A loop methionine flanked by two aspartates marks this site, placing a greasy side chain between negative charges. It belongs to the target, an Activator of Hsp90 ATPase homologue 1/2-like C-terminal domain-containing protein from Bacillales. All structures and effects described here came from computation, not from experiment.

Target sequence: MNFDQRSVFIDADLDTVWKALTIDGSFSTWYAPGSEWTIPRLEAGEKAVFTLMPNEHNQLEEGEHVEMIFTIEEVIPNSRFSYSSDMDGLKFVFDLSPEEDGTRVHINMDGFELSLANLKAFAEGRELPNR

Starting binder, a 68-residue minibinder: QSIKFKQPYLNGSEIPDDIEFVKEMIEQTEEKLEELDKEGDSPRIKRFKLFLEVLLRTLKAKLKALQQ

Co-folded model of the target and the binder:
């Protein structure tokens, strides 16, 4: 069985998966429970903010947080959501495509495997496998 | 051989269970902090330094756990 670290099949339609990626309350829930993703305006050129809070995987102390600021690059409904980090310009690209009776999501880099599994569970209405 | 400072690594859960990878990340993170120390104190630089300091703590804890 070939393994693809950068994509996941989700048994949900494009609109459901798109909302999971682009509605900030949804993104926060599957990506980093307890941390906050804020998208005041879902448009190219606008800012998105991720605020990482202490959790079991990081070494943040009580009362600490890390704020990351991103610029939204592309918003192509039901097809592509991309943004770049203000720290080093790294661009994150989520692509959605129909596959079978569901949706294939692809990210342009390694390191999202556990997060993609959470996205799948969230969009399918199941409990998150990775906390 | 450049390690990109990815959003998933901030959470710590996506850091590979690979001693050599983690050691390389530590080295590159320390190098980047040294570079940023020379670039002044803009809000962007301050946020970047804080991110890297937290990442470095997380990486060192991960390395210690992997070596046990």

The binder began with an N-terminal loop lying across target Tyr31, Leu52 and Phe112. Its second helix ran from that methionine, target Met87, past Val66 to Gln59. Each trial was built on the parent sequence, meaning the best design up to that point.

## Trial 1: P8K, L10R, F51I

The predicted call on P8K, L10R and F51I together was much reduced binding. In the binder's loop, Lys8 lost proline's contact with target Phe112, and Arg10 left target Leu52 and Met68 for Met87 and a salt bridge with Asp88. On the helix, Ile51 still reached target Val66 and Met87. The new charge pair may have been poor compensation for lost nonpolar contact, but no single change could be blamed.

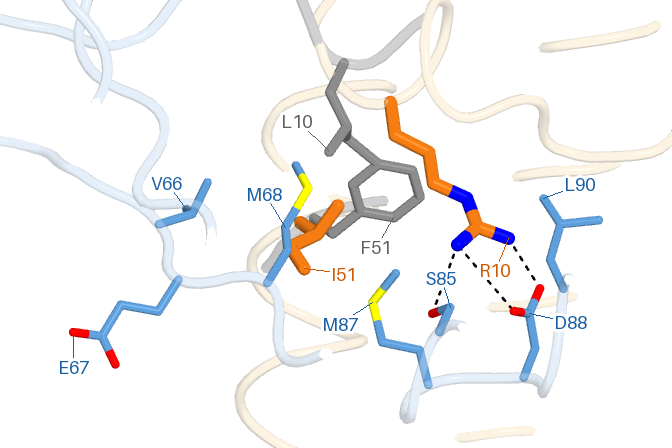
L10R and F51I near target Val66, Met68, Met87 and Asp88, with old side chains gray, new ones orange and target residues blue. Only one of the repeated predictions is pictured each time, with dashes for its possible hydrogen bonds; some don't hold up in repeat predictions, and the text doesn't count them.

## Trial 2: K6M, L50K

The K6M, L50K variant was predicted to bind the target better and became the parent sequence. Binder Leu50 had only grazed target His65 and Val66, whereas Lys50 formed a salt bridge with target Glu64. Met6 gave up lysine's contacts with target Met109 and Asp110. The salt bridge was the more obvious explanation, although neither change was tried alone.

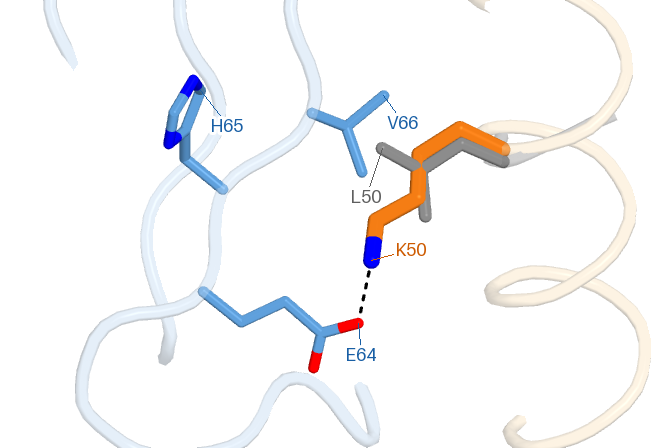
L50K beside target Glu64, His65 and Val66.

## Trial 3: E14D, F51Y, R57H

E14D, F51Y and R57H seemed to diminish predicted affinity sharply. Binder Asp14 gained hydrogen bonds to target Leu114 and Ser115, and Tyr51 kept phenylalanine's contacts with target Met68 and Met87. His57 on the binder, shorter than arginine and usually neutral, lost the salt bridges to target Glu61 and Glu64 and the backbone hydrogen bond to Gln59. Those losses plausibly outweighed the gains.

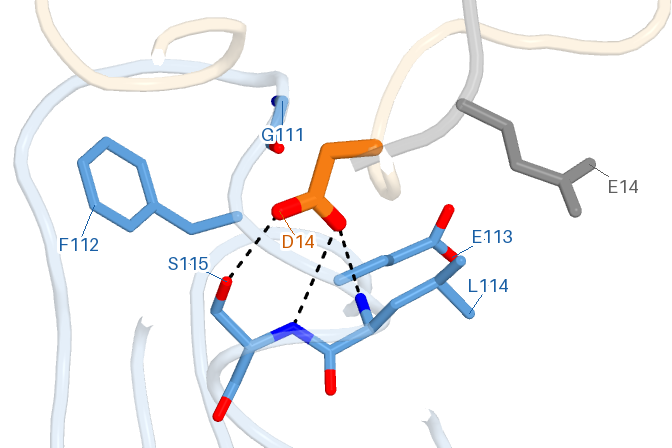
E14D beside the target stretch from Gly111 to Ser115.

## Trial 4: F48H

With F48H in place, modelled binding was stronger than for the parent sequence, and the change was carried forward. Phe48 on the binder's helix had simply rested against target Met87. Histidine preserved that contact and added a hydrogen bond to the Met87 backbone. A ring with polar nitrogens apparently suited a spot where a greasy side chain adjoins exposed backbone.

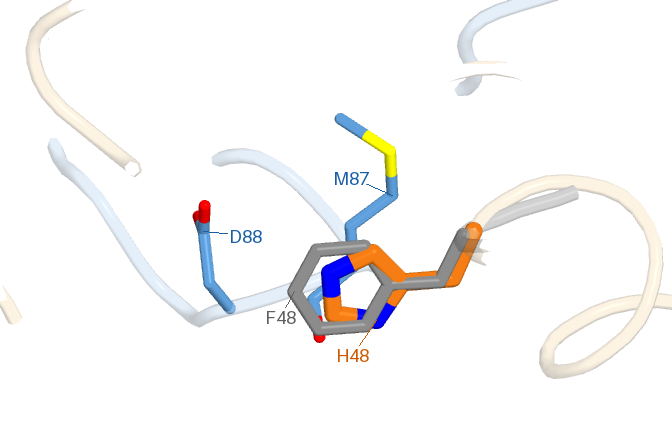
F48H beside target Met87 and Asp88.

## Trial 5: F51E

In the F51E variant, predicted recognition of the target was poorer. Binder Phe51 had spanned target Val66, Met68 and Met87, but glutamate reached only Met68. The likely cost was covering less of this hydrophobic patch while bringing an unpaired charge to it.

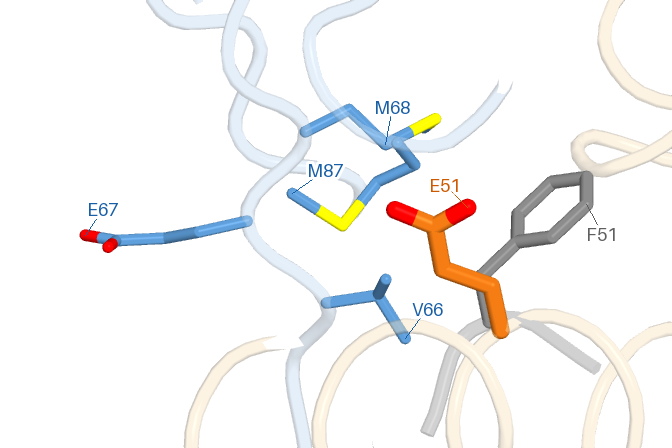
F51E with target Val66, Met68 and Met87.

## Trial 6: L10Q, E14V, F51Y

For L10Q, E14V and F51Y, the computed verdict was reduced binding. The binder shifted, and its Gln10 kept target Leu52 but lost leucine's contact with Asn58 and the main-chain hydrogen bonds to Asn55 and Asn58. Val14 newly touched target Gly111, while Tyr51 covered the same patch as phenylalanine. Looser anchoring of the loop may have been responsible.

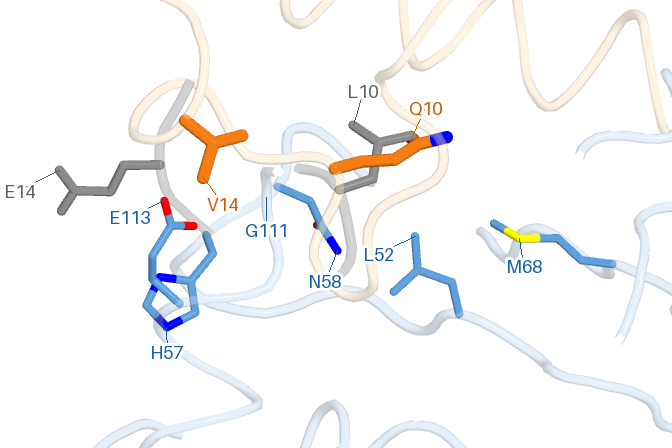
L10Q and E14V with target Leu52, Asn58 and Gly111.

## Trial 7: Q7K, R47K

The Q7K, R47K variant bound worse in the model, so the parent sequence stood. Binder Lys7 retained glutamine's contacts and added a salt bridge to target Asp88. Arg47 had lain along target Glu67 and Ile69 while pairing with Asp86, whereas Lys47 only paired with Glu67. Keeping the charge did not preserve the contacts, perhaps because lysine lacks arginine's reach and flat tip.

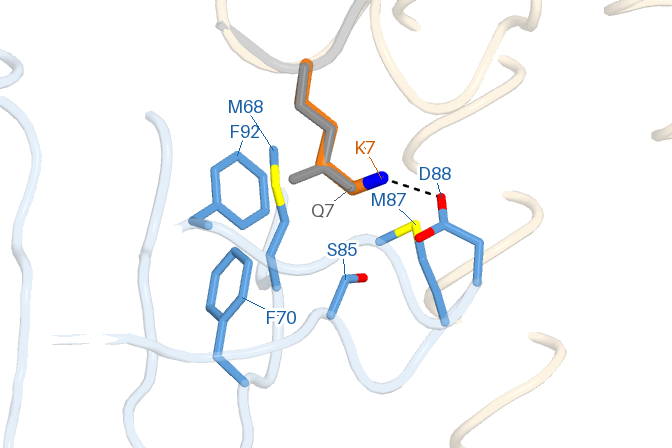
Q7K among target Met87, Asp88 and Phe92.

## Trial 8: H48Q

H48Q appeared to lower the computed affinity. Binder Gln48 still touched target Met87 but did not reproduce histidine's hydrogen bond to its backbone. Glutamine can donate such bonds, so the position probably needed the ring's geometry as well as polarity.

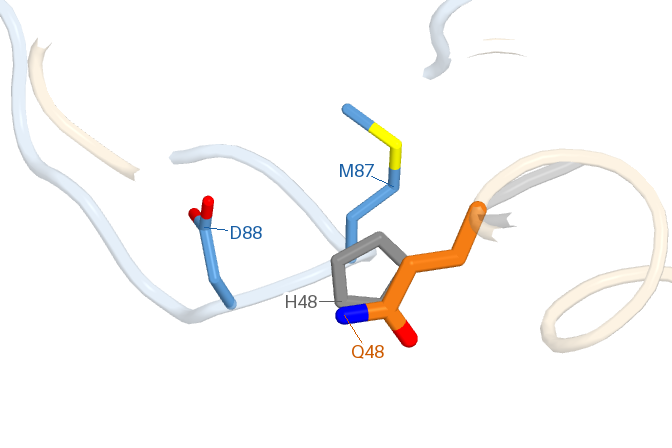
H48Q next to target Met87 and Asp88.

## Trial 9: P8K

With P8K alone, predicted binding was weaker than for the parent sequence. Binder Lys8 kept proline's contacts with target Gly111 and Phe112 and added a hydrogen bond to the Asp110 backbone. However, binder Tyr9 and Ser13 lost contact with target Gly111. Proline restricts the backbone and may have been holding its neighbours in place.

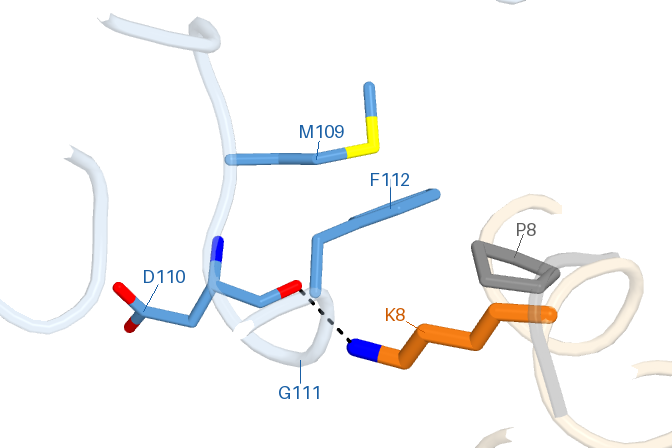
P8K beside target Asp110, Gly111 and Phe112.

## Trial 10: Y9R

In the Y9R variant, modelled recognition was about the same, and the change was not kept. Binder Tyr9 had touched target Gly111. In a shifted pose, Arg9 lay against target Tyr31 and Phe50 and hydrogen-bonded to Tyr31 and Ser115. Binder Pro8 also swapped partners, so gains and losses may have cancelled.

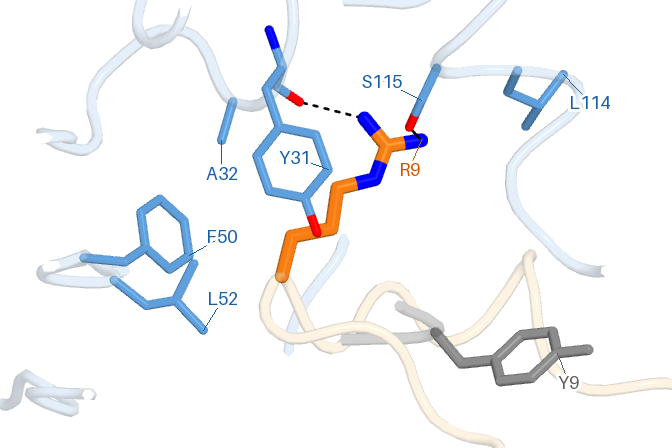
Y9R near target Tyr31, Phe50 and Ser115, with the old binder laid onto the new pose.

## Trial 11: L10E, R44E

The prediction for L10E with R44E was greatly reduced binding. Binder Glu10 hydrogen-bonded to target Tyr31, but sat among the nonpolar Phe50, Leu52 and Met68 and lost the main-chain bonds to Asn55 and Asn58. Glu44 lost arginine's contact with target Asp86. Burying one acid and placing another near an aspartate could both have been costly.

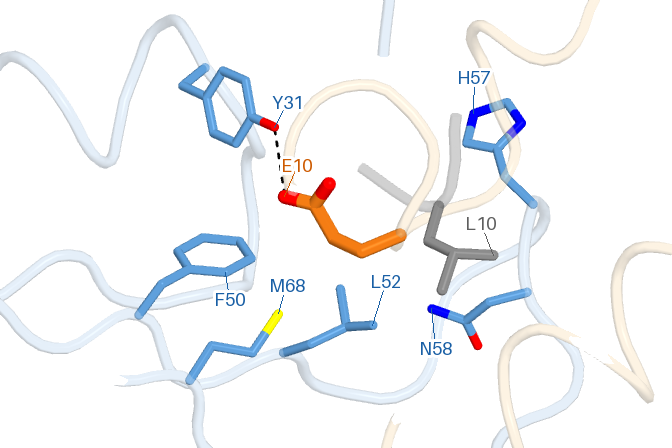
L10E among target Tyr31, Phe50, Leu52 and Met68.

## Trial 12: K4E, S13R

The K4E, S13R variant was expected to bind about as well as the parent sequence and did not replace it. Binder Glu4 lost lysine's contacts with target Asp88 and Leu90. Arg13 stayed against target Gly111 without serine's backbone hydrogen bond. These interactions seemed to contribute little.

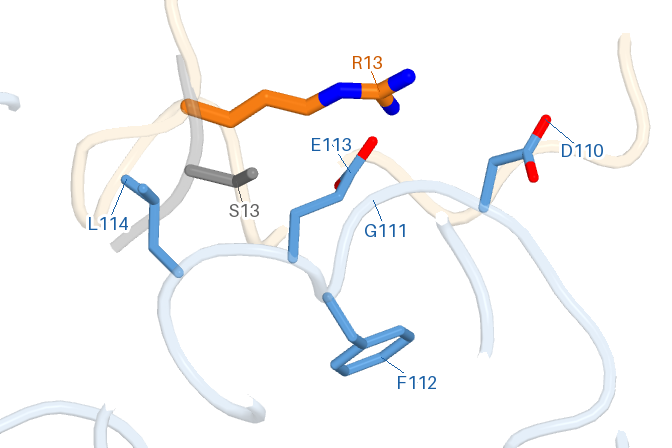
S13R beside target Gly111 and its neighbours.

## Trial 13: P8L, Y9F

P8L with Y9F seemed to diminish modelled affinity. The pose shifted, and binder Leu8 left target Gly111 and Phe112, merely brushing target His57. Phe9 moved from target Gly111 to Leu52 and Asn58. The result fitted a shaping role for proline, though the two changes could not be separated.

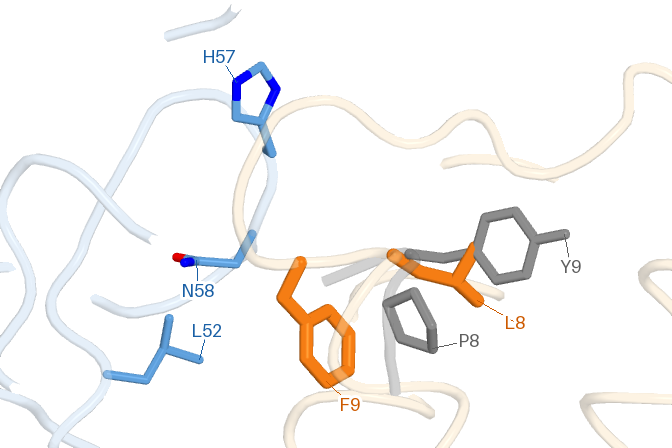
Y9F and P8L near target Leu52, His57 and Asn58, with the old binder laid onto the new pose.

## Trial 14: H48M

With H48M in place, computed binding was far weaker than for the parent sequence. Like phenylalanine and glutamine before it, binder Met48 touched target Met87 without bonding to its backbone. This again pointed to histidine's hydrogen bond, although the contacts did not explain why this drop was so large.

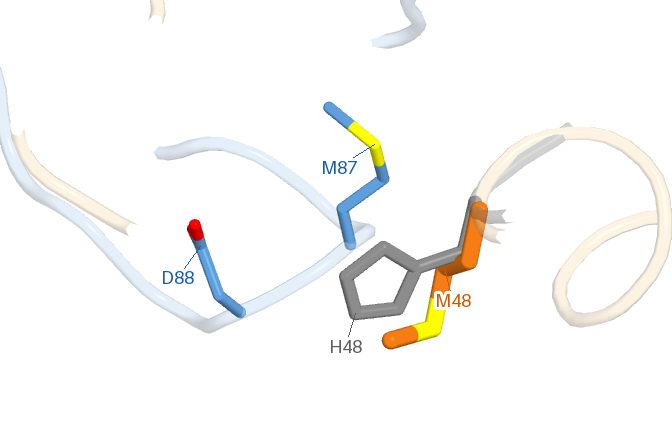
H48M against target Met87, with Asp88 alongside.

## Trial 15: K4Y, R47M, K50R

In the K4Y, R47M, K50R variant, predicted recognition was poorer. Binder Tyr4 moved from target Asp88 and Leu90 to Ser85 and Met87, and Arg50 preserved the salt bridge to target Glu64. Met47 spread onto target Met68 and Met87 but could not pair with Asp86. That pairing had also vanished with R47K, making its loss a reasonable suspect.

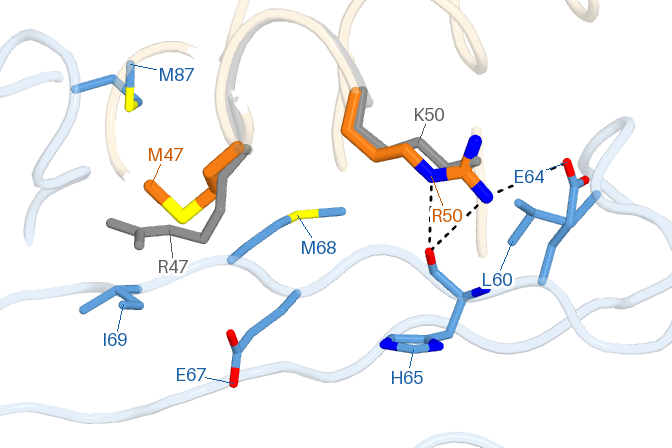
R47M and K50R with target Glu64, Glu67, Ile69 and Met87.

## Trial 16: Y9Q, S13E, E14D

The predicted call on Y9Q, S13E and E14D was enhanced binding, making this the parent sequence. The pose shifted, and binder Gln9 left target Gly111 to hydrogen-bond with Tyr31 and Ser115. Glu13 also left Gly111, bonding to target His57 and touching Leu114. Asp14 reached target Gly111, where glutamate had made no lasting contact, and binder Pro8 moved onto target Phe50. The loop may have found a better seat, but the credit belonged to the set.

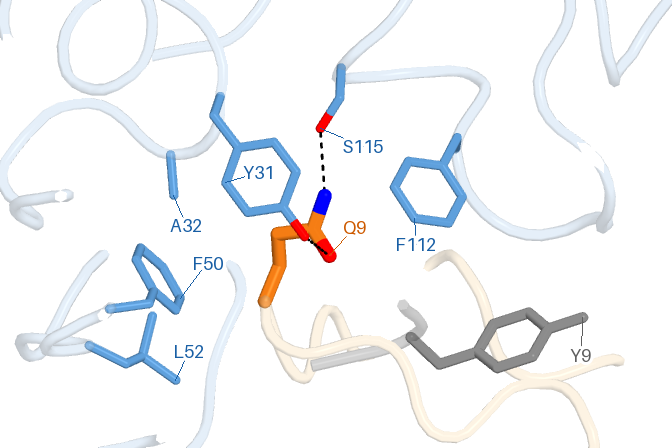
Y9Q near target Tyr31 and Ser115, with the old binder laid onto the new pose.

## Trial 17: E13D

The E13D variant bound about as well in the prediction and was not adopted. The shorter binder Asp13 only skimmed target His57, losing glutamate's hydrogen bond and its contact with target Leu114. Either those mattered little, or new contacts from binder Gln7 to target Ser85, Met87 and Asp88 compensated.

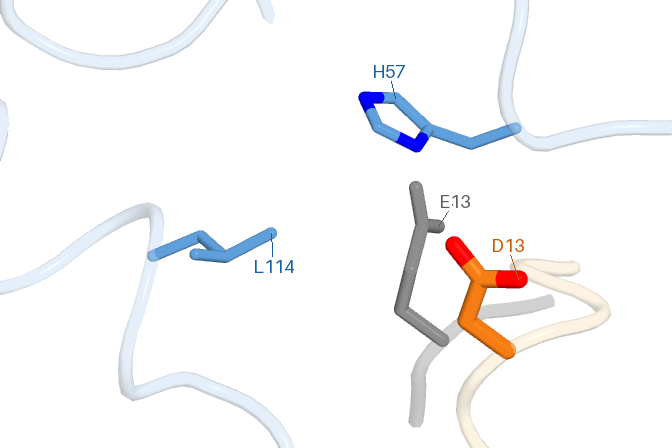
E13D with target His57 and Leu114.

## Trial 18: K4I, G12Y, R44K

K4I, G12Y and R44K seemed to leave predicted affinity intact, and the parent sequence stayed. Binder Ile4 lost only a marginal contact with target Leu90. Tyr12 kept glycine's main-chain hydrogen bond with target His57, and Lys44 kept arginine's bond to the target Asp86 backbone. Preserving these bonds probably explained the tolerance.

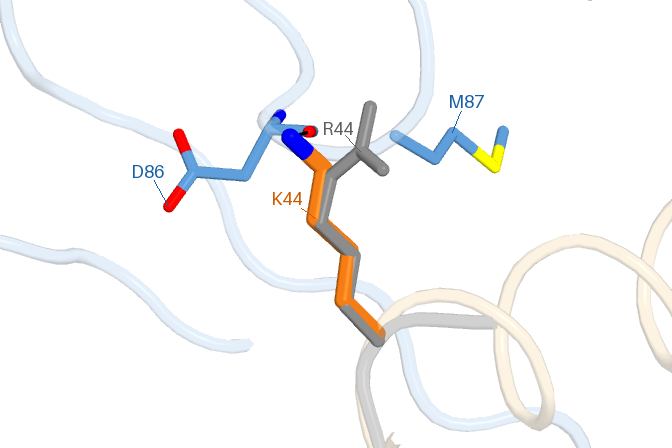
R44K beside target Asp86 and Met87.

## The resulting design

The best design came from trial 16 and carried K6M, Y9Q, S13E, E14D, F48H and L50K. Its predicted binding was far better than that of the starting binder, with a confidently modelled interface.

Final sequence: QSIKFMQPQLNGEDIPDDIEFVKEMIEQTEEKLEELDKEGDSPRIKRHKKFLEVLLRTLKAKLKALQQ

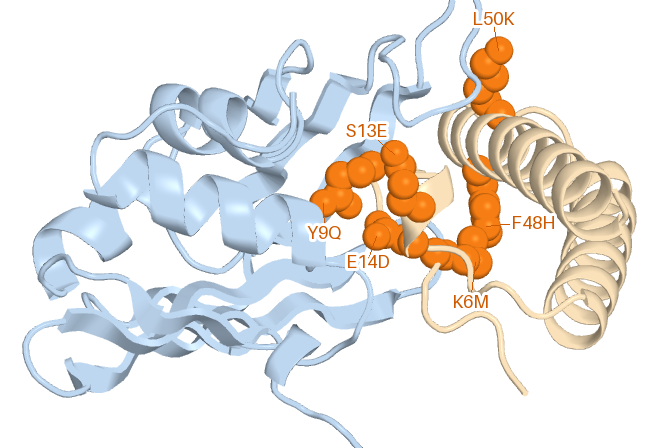
The whole final complex, with the target pale blue, the binder pale orange and side chains that differ from the start as orange spheres.

On the binder's helix, the predictions favored His48, which both touched target Met87 and bonded to its backbone, and Phe51 over target Val66, Met68 and Met87. Single changes supported both choices. Combined changes suggested surrounding them with positive side chains: Arg47 for target Asp86, and Lys50 and Arg57 for target Glu64.

In the binder's loop, they favored a rigid Pro8, which ended among target Phe50, Met68, Phe70 and Phe92. Less certainly, they favored a nonpolar Leu10 against target Leu52 and a polar Gln9 reaching target Tyr31 and Ser115. Binder positions 4, 12 and 13 appeared tolerant.

The predictions argued against putting acids on the hydrophobic patches or facing target Asp86, replacing binder Pro8 or His48, and giving up the helix's salt bridges.